# A helical minibinder for an Acidobacteriaceae ester cyclase

Target, an ester cyclase from an Acidobacteriaceae bacterium: MDQSSTNREFVKSHFEAVNGRDVQTVVGNIRPDLYDHELQGDHKNDLRDGAARLQVLMKQIPDLTVDVRDVMADGDRVVVRAVWSGTDLASQRKVEFHGFVQWRIVDGKFAERWSTVTPLADFSNDVDSW

Starting binder: SKEELEKAFDKTYEFAFEIYDLYREVEEKAEEEESEELEEELEELEELQYAAWDILFELVEEIQNQ

Modelled complex:
Amino acid sequence: MDQSSTNREFVKSHFEAVNGRDVQTVVGNIRPDLYDHELQGDHKNDLRDGAARLQVLMKQIPDLTVDVRDVMADGDRVVVRAVWSGTDLASQRKVEFHGFVQWRIVDGKFAERWSTVTPLADFSNDVDSW
Amino acid sequence: SKEELEKAFDKTYEFAFEIYDLYREVEEKAEEEESEELEEELEELEELQYAAWDILFELVEEIQNQ
């Protein structure tokens, strides 16, 4: 299997692990020196800050599920188009956000991350076509 | 053993969640009033959170080497 196909399958399996709450696999897929462009300032290399943001999301939406709509890979890069949805714990409303995530993968682990997603909003059937 | 490492991972992950919950509670109080005690609690909780995640990455690396 070539690099692109290997990395596409890796990212698919990563989101299966996320949805299955296989936290050990999820954490194990990430390089400790991951550079996340969505973190601020001097925290871009601090996986602990990225993990804290993930914990915020998981506490806010405990039943969060990722619906992967498309996965595109080219060499060491993978882009996912996806919808994240669940029940906002505080309001008990069904919520979603959606968008794109790109990773650079090194030695079978995530090394660099970019993303752009919509703000968290009440769920509507409009995302069914997204 | 691998089983012991996985149990340690799970317990440490639960601890990290608990520390985050406490951090959020203290942070909300700190927004309502300035307090040297609350600032010290935030620093201590932040240090615990960072330590917990350092441990999680060490454990998963060890588990992967089994």

The binder's two helices, 66 residues in all, lie across a largely helical site. The target offers nonpolar surface at V23, V27, L47, A51 and V56, polar groups at Q24 and Q55, and positive charges at R48, K59 and K109.

All structures and binding effects are model predictions, and experiments might show otherwise. Each step makes substitutions in the parent, the best binder so far, and is compared with it.

## Step 1: E6->L + F9->L + Y13->T + I63->M

Predicted affinity decreases sharply. In the parent, F9 covers target V23, Q24 and V27, Y13 adds to the V23 contact, and E6 and I63 lie by target Q24. The variant has no reliable pose, perhaps because smaller side chains replace both rings over this patch.

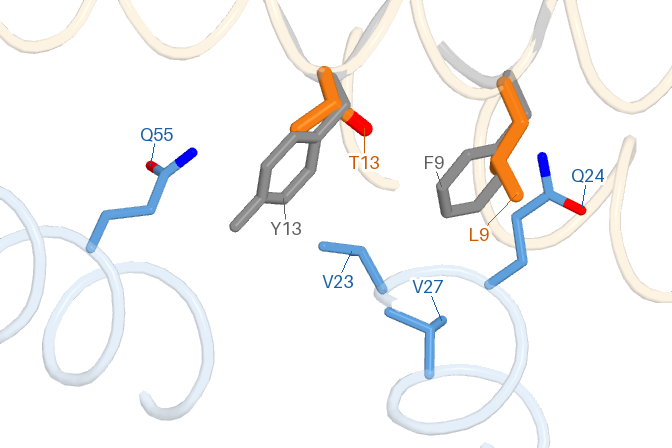
F9->L and Y13->T on the parent's pose near target V23, Q24 and V27, with old side chains gray, new ones orange and target residues blue. These views use one predicted model apiece and draw its polar contacts as dashes; the description keeps to bonds found in a majority of the models.

## Step 2: Y13->I + Y50->W + D54->W + I63->Q

The calculation strongly disfavors this set and cannot place it with confidence. Binder Y50 hydrogen-bonds to target D49 in the parent, and D54 forms a salt bridge with target R48. The tryptophans add bulk while removing the hydroxyl and the charge, and Y13 again loses its ring.

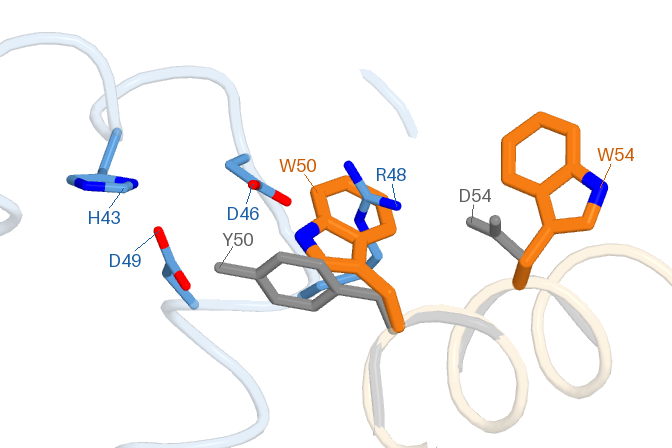
Y50->W and D54->W overlaid on the parent's pose, beside target R48 and D49.

## Step 3: E6->I + Q49->Y

Predicted affinity falls steeply, and the pose becomes uncertain. Binder E6 rests against target Q24, and Q49 hydrogen-bonds to target Q55. Tyrosine may be too large to keep that bond, though its effect cannot be separated from the isoleucine's.

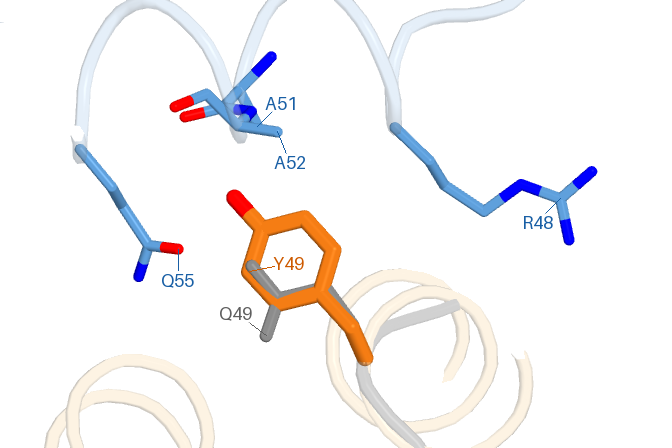
Q49->Y on the parent's pose, near target A51, A52 and Q55.

## Step 4: F9->L + A16->G + F17->Y + D21->N

This combination is heavily disfavored by the calculation, with no dependable pose. Asparagine lacks the charge that pairs binder D21 with target K59, glycine tends to loosen a helix, and F9 shrinks again. F17, which lies against target Q55 and K59, gains a hydroxyl.

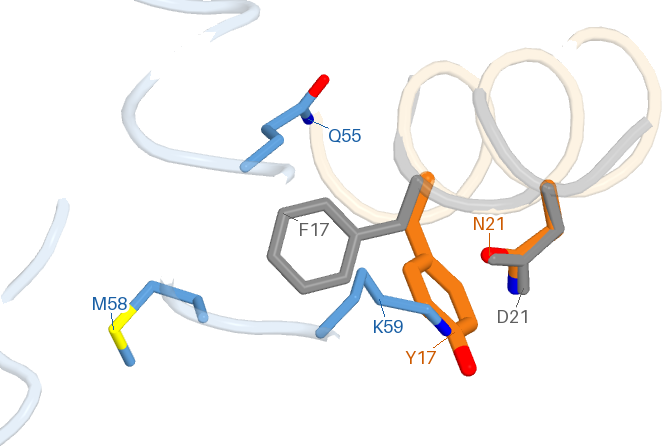
F17->Y and D21->N superimposed on the parent's pose, by target Q55 and K59.

## Step 5: E6->K + Y50->R + N65->Q

Predicted affinity is essentially unchanged, so the parent stays. Binder K6 touches target Q24 as E6 did, and position 65 has no lasting contact either way. R50 loses the hydrogen bond to target D49 and puts a positive charge against target R48. Binder F57 gains target P32, while Y20 leaves K59 and both Q49 and W53 leave Q55. The original contacts of Y50 and Q49 appear dispensable.

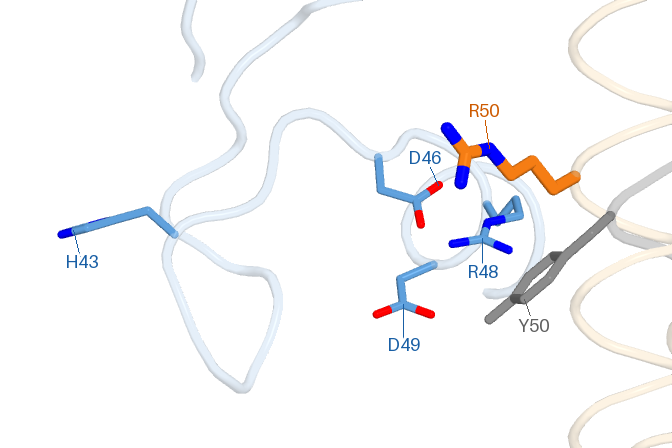
Y50->R beside target D46, R48 and D49.

## Step 6: E6->F + Y13->F + A16->R + Q64->D

A large decrease in predicted affinity follows, and no clear pose emerges. Binder Q64 hydrogen-bonds to target K109 and the G28 backbone, and aspartate is shorter and cannot donate to a backbone carbonyl. A16->R also puts a long, charged side chain where alanine only grazed target Q55.

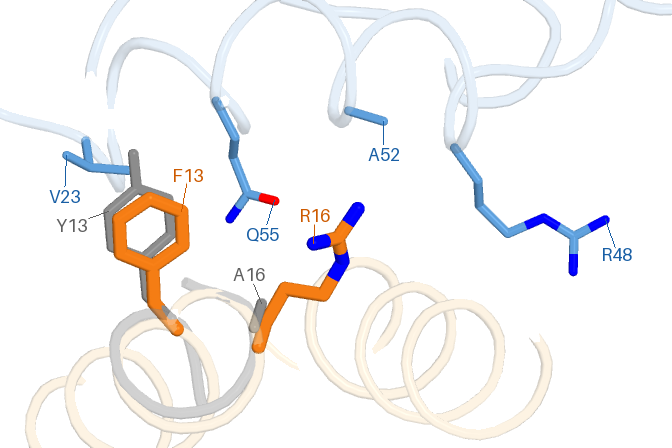
Y13->F and A16->R laid onto the parent's pose, near target V23 and Q55.

## Step 7: Y50->E + W53->N + D54->Y

The calculation strongly disfavors the variant, leaving its placement unresolved. Binder W53 spans target V27, R48, A51 and Q55, a surface that a small amide is unlikely to cover. The neighboring salt bridge from D54 to target R48 is removed too.

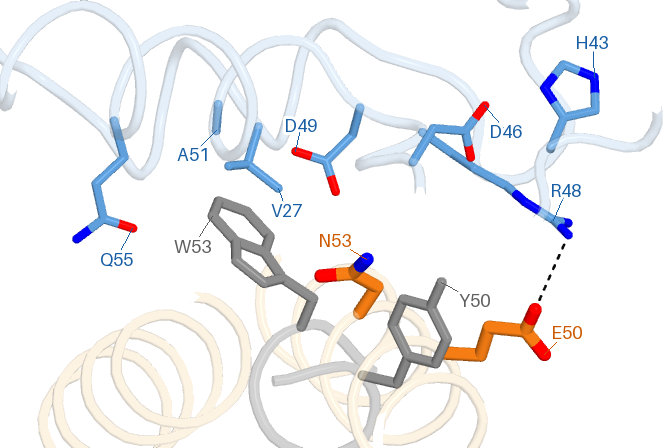
W53->N and Y50->E among target V27, R48, A51 and Q55.

## Step 8: D10->N + Y13->E + F17->M + Y20->D

Predicted affinity drops far below the parent's, without a trustworthy pose. Helix 1 loses its rings against target V23, Q55, V56 and K59, and the hydrogen bond from D10 to target Q24 may be altered. Carboxylates facing the two target valines are a plausible cost.

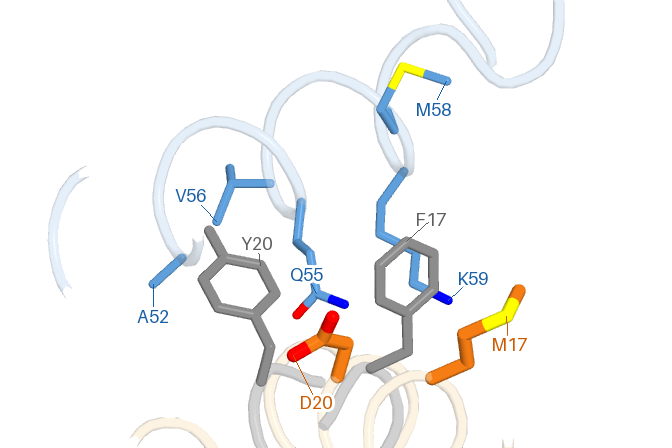
Y20->D and F17->M near target Q55, V56 and K59.

## Step 9: W53->Y + I63->A

This pair is strongly disfavored, and the model settles on no pose. Binder I63 only brushes target Q24, so the broad contact of W53 is the likelier loss. Even another aromatic may be too small there, although alanine at 63 could also contribute.

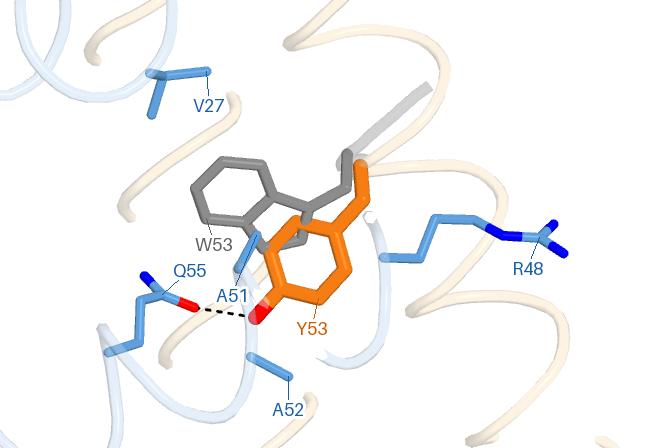
W53->Y facing target V27, R48, A51 and Q55.

## Step 10: F9->H + F17->Y + D21->T + F57->P

Again predicted affinity decreases greatly and the pose is doubtful. Proline is likely to disrupt helix 2 where F57 meets target V27 and L47. Histidine makes position 9 more polar, and threonine at 21 cannot form the salt bridge with target K59.

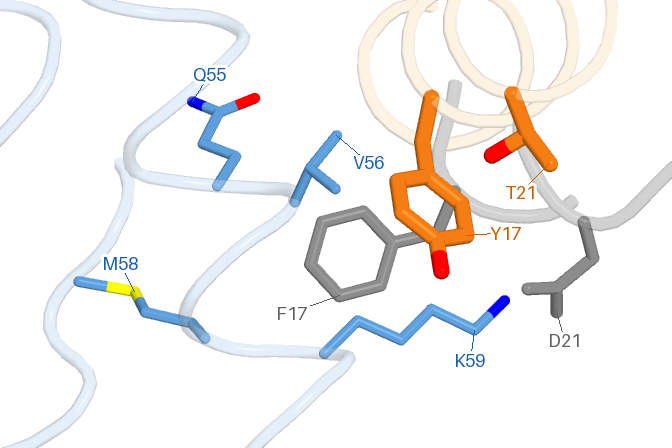
F17->Y and D21->T next to target Q55 and K59.

## Step 11: T12->V + Y13->R + E46->L + F57->S

The calculation disfavors these substitutions by a wide margin and gives no reliable placement. Binder T12 and E46 have no persistent target contact. Suspicion therefore falls on Y13 and F57, whose rings give way to charged or small polar groups over target V23, V27 and L47.

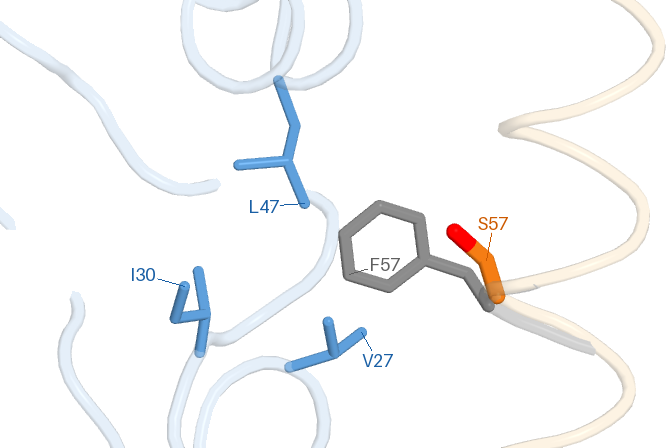
F57->S on the parent's pose, near target V27, I30 and L47.

## Step 12: F9->V + Q64->H

Predicted affinity is much lower, with an undetermined pose. Valine has far less reach than F9 across target V23, Q24 and V27. Histidine is less flexible than Q64 and may miss its bonds to target G28 and K109.

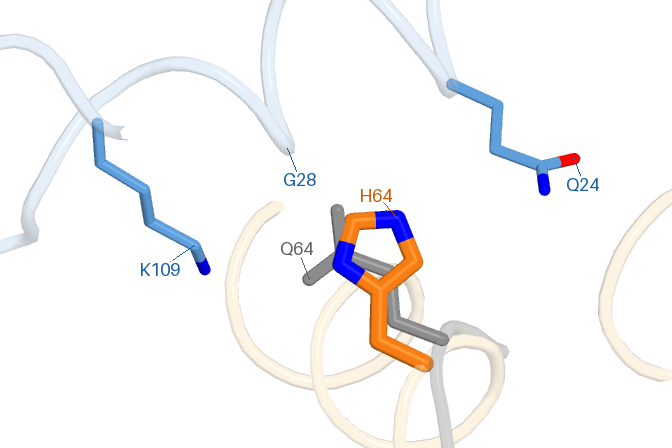
Q64->H by target Q24, G28 and K109.

## Step 13: Y13->P + D54->N

The pair is heavily disfavored and yields no convincing pose. Proline removes the ring against target V23 and probably bends helix 1. Asparagine keeps the shape of binder D54 but not its charge attraction to target R48.

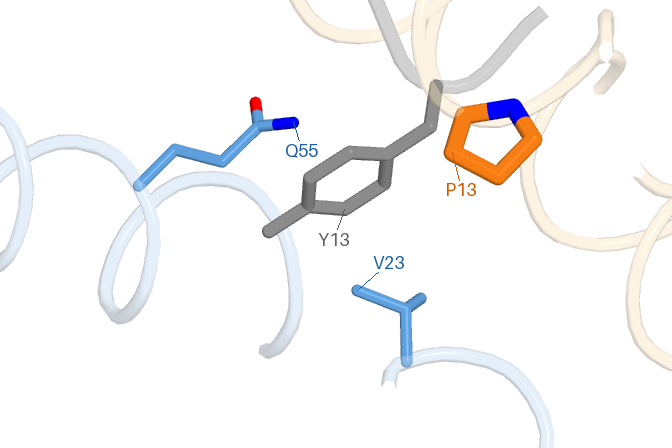
Y13->P near target V23 and Q55.

## Step 14: F17->I + Y20->F

Predicted affinity increases, and this variant becomes the parent. Binder I17 leaves target K59 and only skims Q55. F20 keeps target V56 and trades K59 for Q55, which binder W53 no longer touches. Dropping the hydroxyl may suit the nonpolar V56, but the contacts offer no clear explanation for the gain.

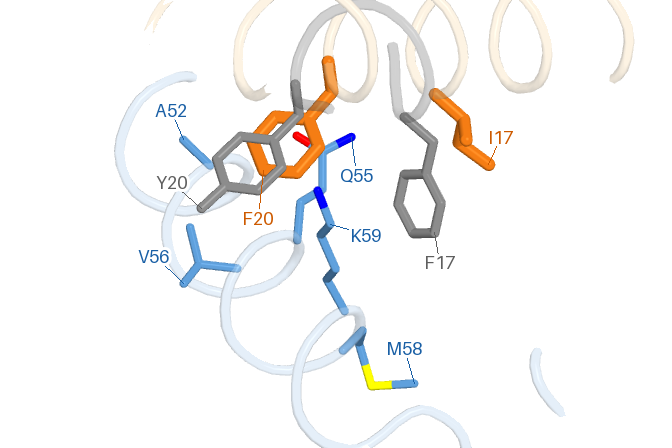
Y20->F and F17->I against target Q55, V56 and K59.

## Step 15: Y50->R + F57->Y + V60->A + E61->D

The calculation favors this set, which is carried forward. The pose shifts. Binder Y57 keeps target V27 and exchanges L47 for I30 and P32, while R50 moves from target R48 and D49 to L47, avoiding the like-charge contact of step 5. The smaller A60 keeps V27 but leaves G28.

Binder D61 forms a new salt bridge with target K109, which loses its hydrogen bond to Q64. At target Q55, binder Y13 and I17 gain contact, including a backbone hydrogen bond for Y13, as F20 and Q49 let go. The salt bridge and the repositioned ring may both help, but no substitution is isolated.

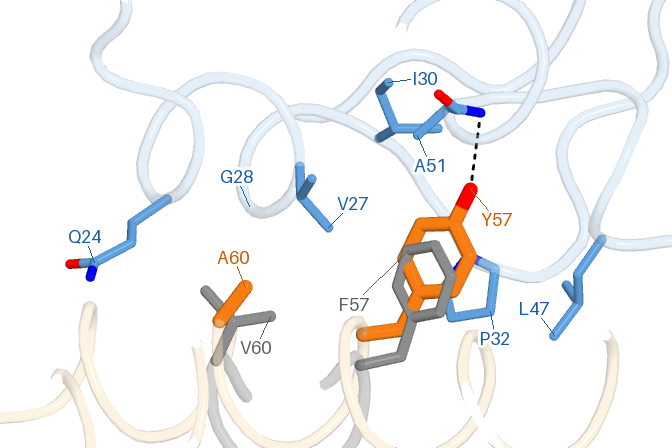
F57->Y and V60->A beside target V27, G28, I30 and P32.

## Step 16: D10->E + I17->F + Y57->L + I63->L

Predicted affinity decreases substantially, so the parent is kept. Binder E10 loses the hydrogen bond to target Q24, while L63 still touches that residue. L57 trades target I30 for L47, and F17 keeps Q55 but loses K59.

Elsewhere, binder Y13 leaves target Q55 and W53 leaves A52, while F20 picks up both and E46 reaches R48. These new contacts apparently do not offset the lost hydrogen bonds and the missing ring at 57.

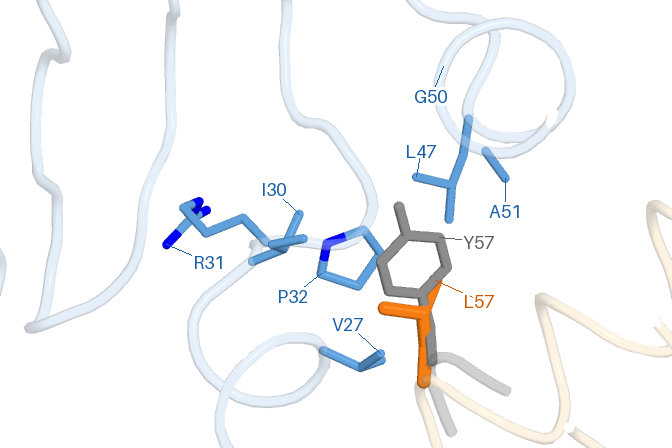
Y57->L among target V27, I30, P32 and L47.

## Step 17: A16->L + I17->N + Q64->R

These substitutions are favored by the calculation and are retained. Binder L16 rests against target Q55, which alanine hardly reached, and N17 hydrogen-bonds to Q55 while keeping contact with K59. R64 keeps the bond to the target G28 backbone and adds one to the G108 backbone. It lies against target K109 despite their like charges, which binder D61 may help offset.

Binder F20 gains target Q55 and K59, and E46 gains L47, while Y13 leaves Q55 and W53 leaves V27. The added hydrogen bonds plausibly contribute, though the credit cannot be divided.

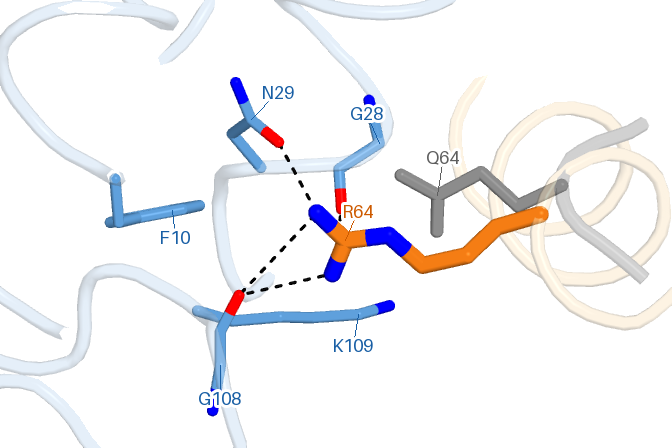
Q64->R next to target G28, G108 and K109.

## The resulting design

The best design combines steps 14, 15 and 17. It has a confidently modelled interface and far higher predicted affinity than the start, from which it differs by A16->L + F17->N + Y20->F + Y50->R + F57->Y + V60->A + E61->D + Q64->R.

Final binder: SKEELEKAFDKTYEFLNEIFDLYREVEEKAEEEESEELEEELEELEELQRAAWDILYELADEIRNQ

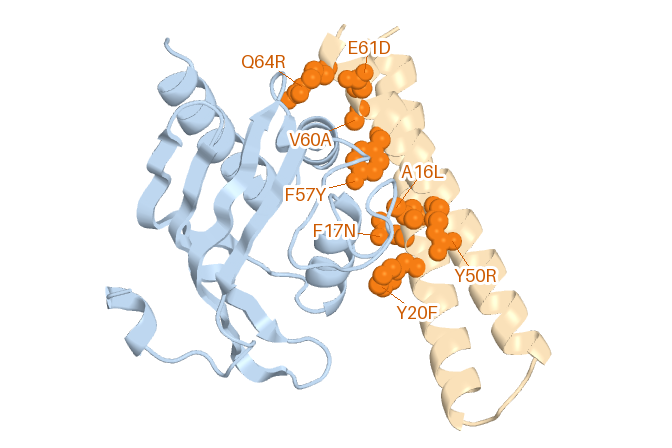
The final complex, with the target pale blue, the binder pale orange and side chains that differ from the start as orange spheres.

## What the target wants from a binder

The predictions favor an aromatic core: binder F9 and Y13 over target V23, W53 over A51, A52 and Q55, Y57 over V27, I30 and P32, and F20 against V56. Around target Q55, they favor leucine at 16 together with a small hydrogen-bonding amide at 17.

Short acids suit the polar edges, with binder D10 bonding to target Q24, D21 to K59, D54 to N45 and D61 to K109. Long arginines at 50 and 64 reach the target's loops, at L47 and N45 and at the G28 and G108 backbone respectively. A small alanine suffices at 60.

The predictions argue against shrinking the rings at 9, 13, 53 or 57, neutralizing D21 or D54, and putting proline or glycine within the helices. Every step changes several residues, so these preferences are inferred from combinations.